# Refining a nanobody against an ArsR family regulator

The target is an ArsR family transcriptional regulator from a Candidatus Woesearchaeota archaeon, possibly just one domain of the protein.

Target sequence: MSKISEEKITKIKEEILSVLYEKSPKALFTKNIADLVIRDITFTQKLLLELEKKNLVSQVSKNSKGQDYLARKRWKLNPKVYSTYQKLV

The site spans helical surface and the tail that ends the chain, mixing charged and hydrophobic side chains. The binder is a 125-residue nanobody, numbered sequentially rather than by an antibody scheme.

Starting binder: QVQLVESGGGLVQAGGSLRLSCAASGRTFEIALTGWFRQAPGKEREFVAAIFSLGGKTYYADSVKGRFTISRDNAKNTVYLQMNSLKPEDTAVYYCAAIRPGSLTSLPPSAFDYWGQGTQVTVSS

Folding the sequences together gives this model.
């Protein structure tokens, strides 16, 4: 991947985190996040998984239905990340 | 990995103004808070101001409130410190510093993960 592409990915990741912060504590579906950052759903999910691997976001879409393979993932800021912004007074 | 580069320091007369810049590069999405410290010769590094990456909440040392303003330009990944009504006691090396998300209850220098090289500000009488 080129350096320009990597810089764009960084900015999109920042946008994703900003959206999740503004909507906290509500978790958002991947599609809703993709719409807000104006990117396709598959690319947005890839970035969310990368952010999750770095412990910046967390999935909330446990299969509460158990049988629904189509359960859509919901995302929020990792609780420790969110608390960073709440504890400094 | 994040790198921070300060600029905008220099020599200014008392009562004057300067604007410091802190440009961030690398994995900037990992930054929760960016701030400024300063250190005069023979003194301990002291907190000046800080701003959160999300929400934009700001913090200032009492000694600079009303004179200094911290802000950020998200598009440029740059944090600014506008310093007005400068006094000789503001003379110091000013450092940009940043913290990743974590246990953040205070802003001691040891809490900051990334540091710039510093930029000299000299305020003459």
């Amino acid at each position: 991947m080129s350096k320009i592409s990597e810089e764009k990915i960084t900015k999109i990741k920042e946008e994703i985190l900003s959206v999740l912060y503004e909507k906290s504590p509500k978790a958002l579906f991947t599609k809703n996040i993709a719409d807000l950052v104006i990117r396709d759903i598959t690319f947005t999910q890839k970035l969310l998984l990368e952010l999750e691997k770095k412990n910046l976001v967390s999935q909330v879409s446990k299969n509460s239905k158990g049988q629904d393979y189509l359960a859509r993932k919901r995302w929020k800021l990792n609780p420790k990340v969110y608390s960073t912004y709440q504890k400094l007074v | 990995q994040v790198q921070l580069v300060e600029s905008g320091g220099g020599l200014v007369q008392a009562g004057g103004s300067l604007r410091l810049s802190c440009a961030a590069s690398g994995r900037t999405f990992e930054i929760a808070l960016t701030g400024w410290f300063r250190q005069a010769p023979g003194k301990e590094r002291e907190f000046v101001a800080a701003i959160f990456s999300l929400g934009g909440k700001t913090y200032y040392a009492d000694s600079v409130k009303g004179r200094f303003t911290i802000s950020r330009d998200n598009a440029k990944n740059t944090v600014y410190l506008q310093m007005n009504s400068l006094k000789p006691e503001d003379t110091a090396v000013y450092y940009c510093a940043a913290i990743r998300p974590g246990s953040l209850t205070s802003l001691p220098p040891s809490a900051f993960d990334y540091w710039g090289q510093g930029t000299q500000v000299t305020v003459s009488s």

Every structure and binding outcome here comes from computation, and none from an assay. Each mutant is built on the best design so far, the incumbent, and replaces it only if predicted to bind better.

## 1. I31M

The binder's I31, in CDR1, only grazes the target's Y85. I31M likely makes the nanobody a much looser binder than the incumbent.

The model cannot place this mutant reliably. Branched isoleucine may support the loop in a way that flexible methionine cannot.

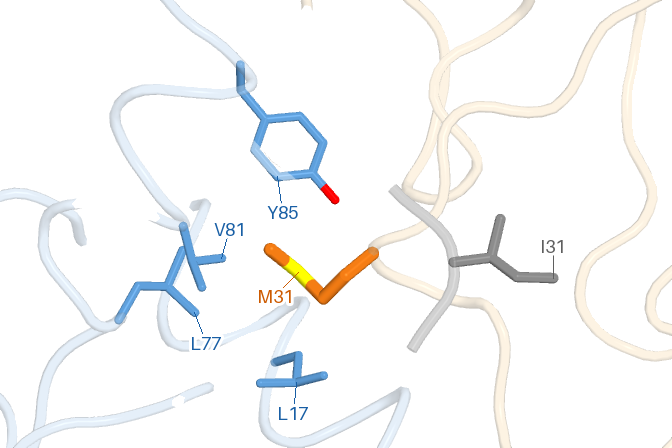
I31M laid onto the earlier design's pose near target L17, L77, V81 and Y85, with the old side chain gray, the new one orange and target residues blue. Each close-up shows one of several predicted models, with close polar atoms joined by dashes; a bond that most other predictions lack is treated as absent in the text.

## 2. L107Y

L107, in CDR3, rests against the target's L88. Computed against the incumbent, L107Y is strongly negative for binding.

No dependable pose emerges. Tyrosine brings both a ring and a hydroxyl to a hydrophobic contact, and this mutant alone cannot separate their effects.

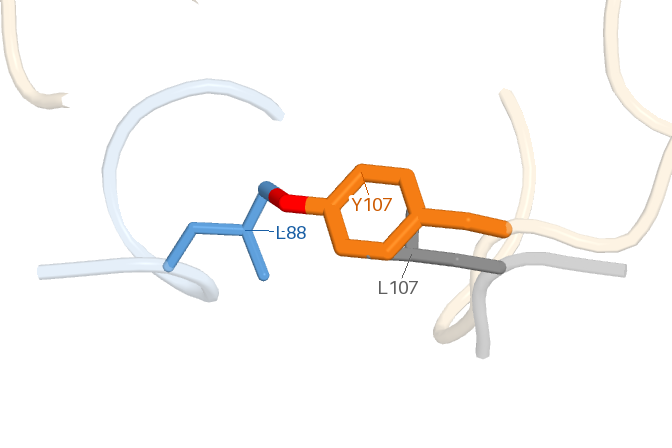
L107Y beside target L88.

## 3. G55A

G55, in CDR2, lies at the edge of the target's Y21. The G55A variant is predicted to associate less readily than the incumbent.

Its placement is uncertain. Glycine permits tight spacing and unusual backbone angles, and even a methyl group may interfere with either.

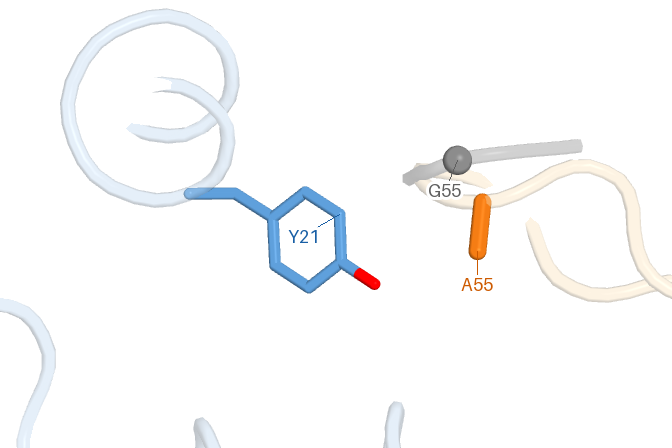
G55A beside target Y21.

## 4. F29Y/L107F

F29, in CDR1, nestles among the target's T10, K13, L51, K54 and L56, while L107 meets L88. With both swapped, the predicted result is enhanced binding, and this mutant becomes the incumbent.

Y29 gains target E14 and loses K54, and F107 stays against L88. Tyrosine may suit a pocket with a charged rim, but neither swap can be credited alone. Since a ring is accommodated at 107 here, the hydroxyl becomes the likelier problem in L107Y.

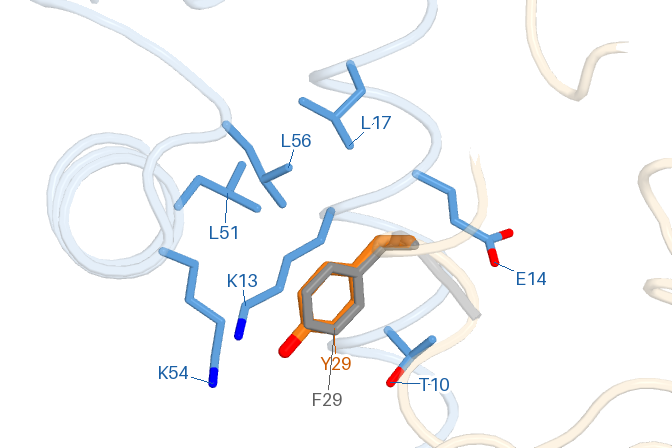
F29Y among target T10, K13, E14, L17, L51, K54 and L56.

## 5. G55F

This swap puts a large ring at G55, which just brushes the target's Y21. The model indicates severely impaired binding.

It finds no trustworthy arrangement for the complex. With alanine unfavorable and phenylalanine more so, the position appears to have little room for a side chain.

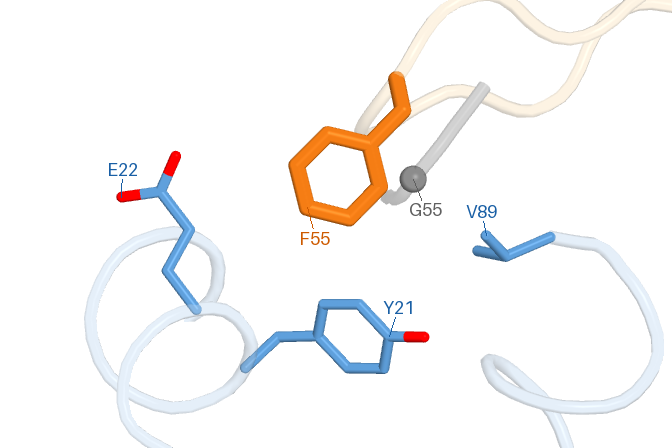
G55F near target Y21, E22 and V89.

## 6. T28V

T28, in CDR1, hydrogen-bonds to the target's E14. The T28V mutant is expected to bind more weakly than the incumbent.

Valine still touches E14 but cannot hydrogen-bond through its side chain. Because it nearly matches threonine in shape, the missing hydroxyl is the probable cause.

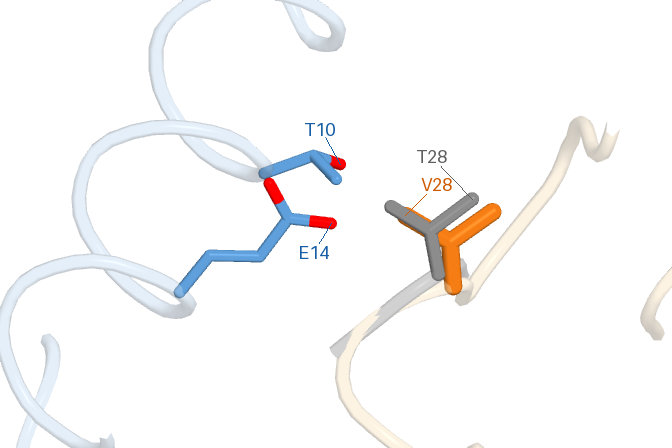
T28V with target T10 and E14.

## 7. T28Q

Here T28, the partner of target E14, gives way to a longer polar residue. T28Q likely loosens binding considerably.

Q28 lies against target T10 and makes no bond to E14, a loss that a new contact between binder A32 and target Y85 does not offset. Polarity alone seems insufficient: the donor must also sit at the right distance.

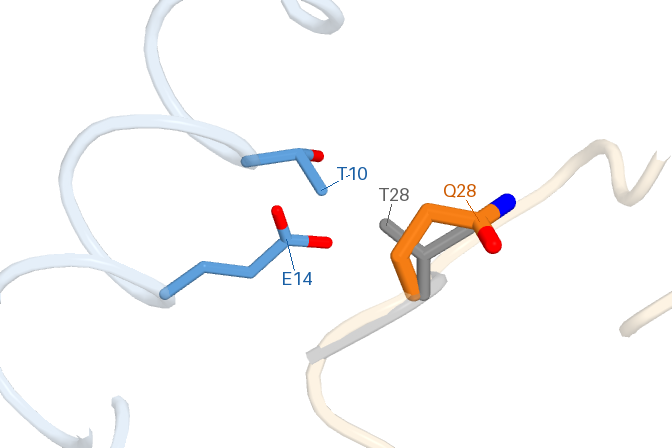
T28Q with target T10 and E14.

## 8. T28I

Isoleucine keeps the branching of T28 but lacks the hydroxyl that bonds to target E14. The computed outcome is negative for binding.

I28 touches target T10 and E14, and binder R72 gains a salt bridge to E14. Even so, every replacement tried at 28 loses that position's hydrogen bond and fares worse, suggesting that it matters more than added packing.

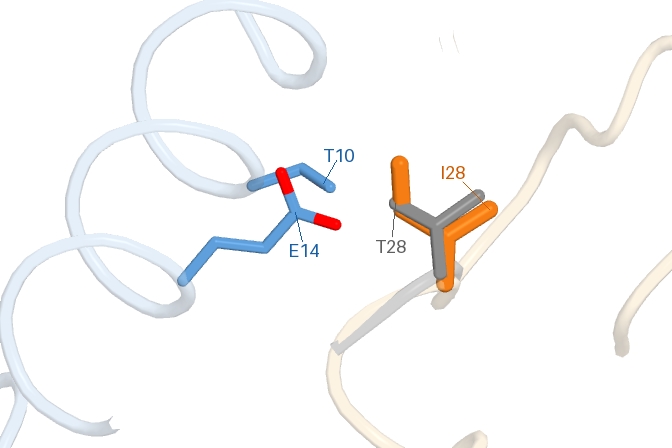
T28I with target T10 and E14.

## 9. A32P/P101Y

A32, in CDR1, lightly touches the target's T84 and Y85, and P101, in CDR3, sits against L56 and V81. The double variant is predicted to associate far less readily than the incumbent.

Yet P32 presses closer to T84 and Y85, and Y101 keeps the old contacts while adding packing and a hydrogen bond to Y85. Binder S53 also bonds to Y85, though F52 loses target T84. These contacts do not explain the decline; moving prolines in and out of loops may strain them.

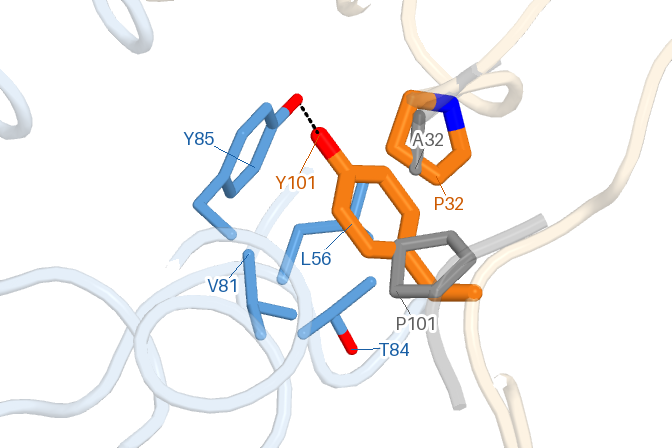
A32P/P101Y with target L56, V81, T84 and Y85.

## 10. S53Y

S53, in CDR2, makes only glancing contact with the target's Y85. When it becomes tyrosine, what follows in the model is impaired binding.

Y53 reaches target E14, and the binder's framework gains hydrogen bonds from A75 to target K11 and from N77 to E14. However, binder L54 loses target L17, so the bulky ring may be displacing its neighbor.

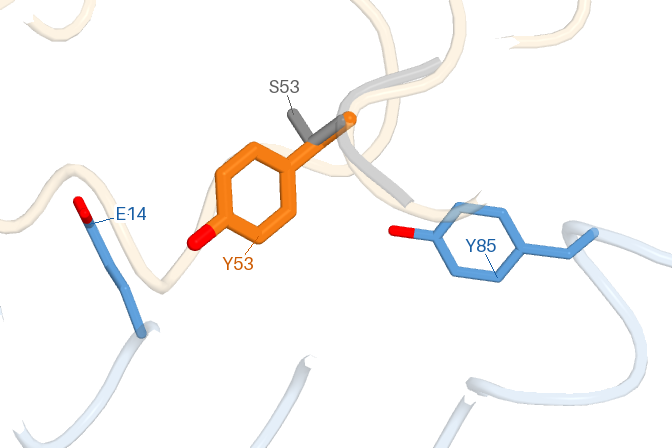
S53Y with target E14 and Y85.

## 11. Y29F/L54I

Y29 contacts the target's T10, K13, E14, L51 and L56, while L54, in CDR2, covers L17, S18, Y21 and Y85. For this pair of swaps, the model gives greatly impaired binding.

The mutant cannot be positioned with confidence. Phenylalanine at 29 was compatible with the starting pose, so suspicion falls on isoleucine's branching near the backbone at 54, although neither swap is tested alone.

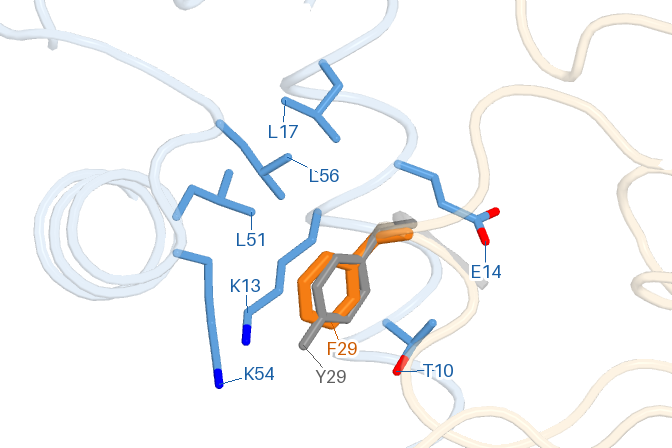
Y29F among target T10, K13, E14, L17, L51, K54 and L56.

## 12. Y59I

Y59, in CDR2, leans on the target's L88 and hydrogen-bonds to its backbone. Y59I is expected to bind about as strongly as the incumbent, which stays in place.

I59 gives up both interactions and merely skims target V89. Evidently a modelled hydrogen bond can contribute little, perhaps because water serves as well in its place.

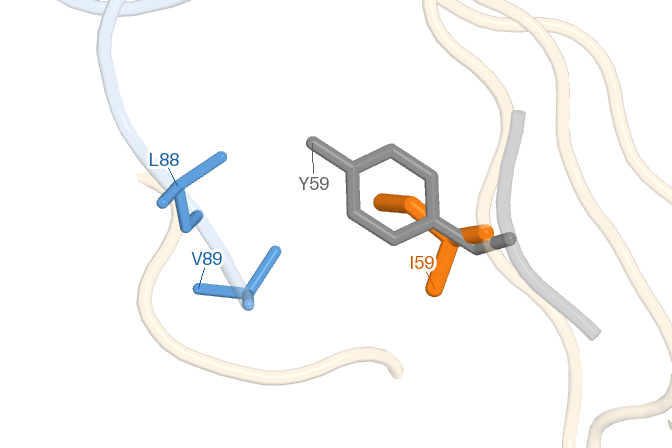
Y59I with target L88 and V89.

## 13. S53G

This swap removes the side chain of S53, which scarcely reaches the target's Y85. S53G likely makes the nanobody a looser binder.

G53 keeps the same faint contact, so the interface offers no explanation. With both larger and smaller residues unfavorable, serine may be helping to hold CDR2 in shape.

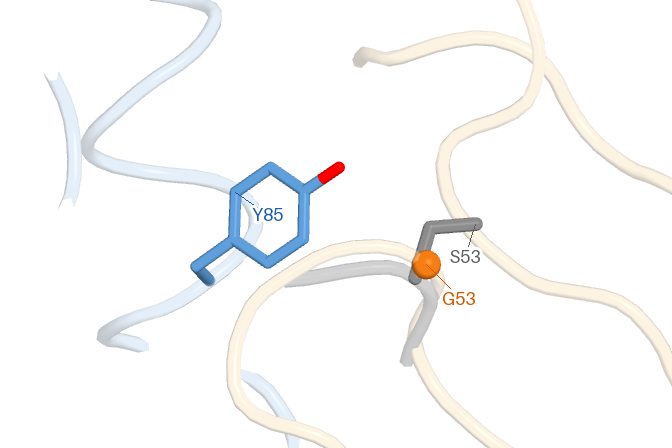
S53G beside target Y85.

## 14. L104Q

L104, in CDR3, lies across the target's T84 and L88. Computed against the incumbent, L104Q is positive for binding, and it is carried forward.

Q104 itself only brushes target V89, and the gains appear elsewhere. Binder Y29 meets target K54, A32 meets Y85, and the backbone of S103 hydrogen-bonds to T84. Replacing leucine with a residue comfortable in water may let CDR3 settle into a better fit.

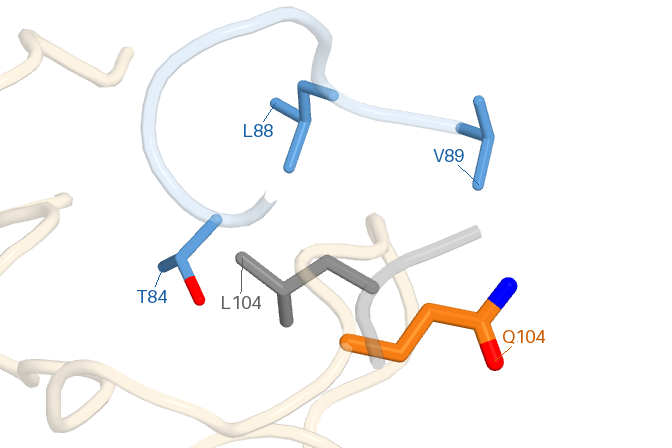
L104Q with target T84, L88 and V89.

## 15. T105P

In the incumbent, CDR3's T105 touches the target's T84 and L88, hydrogen-bonds to the backbones of T84 and K87, and pairs backbone to backbone with V89. The T105P variant is predicted to associate more readily and becomes the incumbent.

P105 loses the bonds to T84 and K87 but keeps the packing and the V89 pairing. Binder Q104 now bonds to the backbone of K87 and rests on V89, while P101 gains target Y85. Proline plausibly stiffens the loop in a shape that suits the tail.

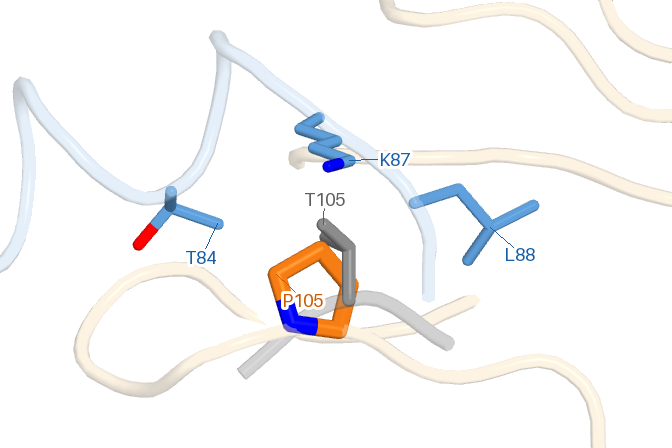
T105P with target T84, K87 and L88.

## 16. L33R/L54P

L33, in CDR1, touches the target's L88, and L54 lies against S18, Y21 and Y85. Changing both leads to a large predicted impairment.

No reliable complex is obtained. Arginine brings charge to a hydrophobic contact, while proline shortens the side chain and constrains CDR2; either could be responsible.

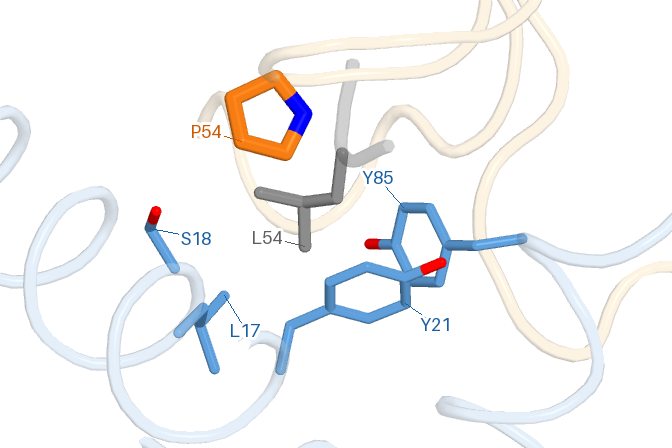
L54P laid onto the earlier design's pose near target L17, S18, Y21 and Y85.

## 17. F52H/F107T

F52, in CDR2, spans the target's T84, Y85, K87 and L88. F107 contacts L88 and V89 and pairs with the backbone of V89. For the two swaps together, the model indicates impaired binding.

H52 hydrogen-bonds to the backbones of T84 and K87 and still touches Y85 and K87, but leaves L88. T107 retains only L88. Binder A32 gains T84 and P105 gains K87, while Q104 loses its bond to K87. The new polar contacts probably fail to repay the lost hydrophobic cover, though each swap's share is unknown.

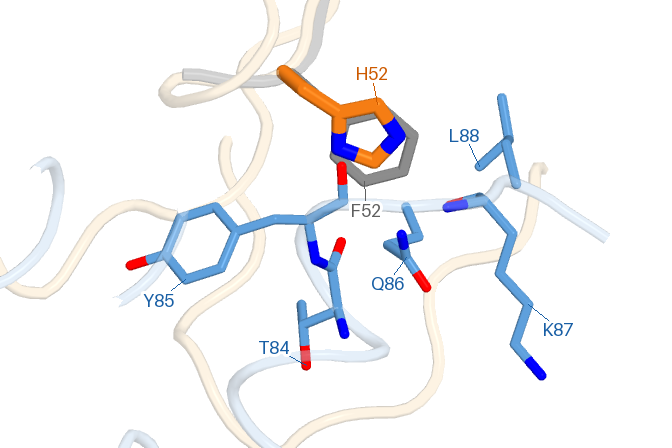
F52H with target T84, Y85, Q86, K87 and L88.

## What this target wants

The best design carries F29Y/L104Q/T105P/L107F. It has a confidently modelled interface and is predicted to bind far better than the start.

Final binder: QVQLVESGGGLVQAGGSLRLSCAASGRTYEIALTGWFRQAPGKEREFVAAIFSLGGKTYYADSVKGRFTISRDNAKNTVYLQMNSLKPEDTAVYYCAAIRPGSQPSFPPSAFDYWGQGTQVTVSS

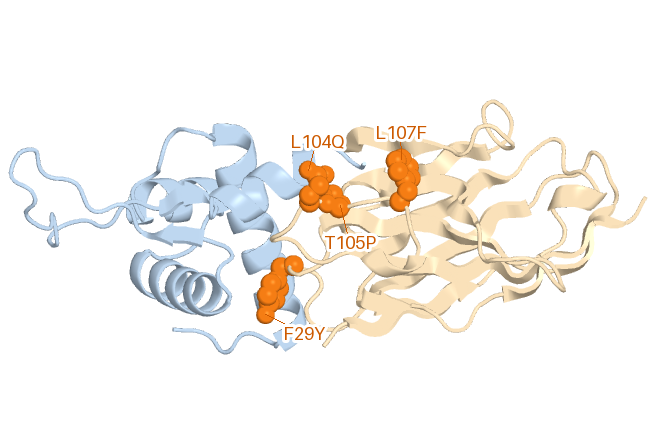
The final complex, with the target pale blue, the binder pale orange and side chains that differ from the start as orange spheres.

On the helical surface, the predictions favor threonine at binder position 28, bonding to target E14, and an aromatic residue at 29, in the pocket beside L51 and L56. Binder E30 forms a salt bridge with target K54, though its value is untested. Leucine at 54 covers target S18, Y21 and Y85; both mutants replacing it fare badly, each alongside another swap.

At the tail, the predictions favor hydrophobic cover for target L88, supplied by binder L33, F47, F52, P105 and F107. CDR3 does best with polar glutamine at 104 and rigid proline at 105, in a loop that hydrogen-bonds to target T84, K87 and V89. Position 59 tolerates isoleucine in place of tyrosine.

The predictions argue against side chains at binder position 55, methionine at 31, tyrosine at 107, tyrosine or glycine at 53, and A32P combined with P101Y. They also caution against choosing by added contacts alone, since loop shape appears to matter at least as much.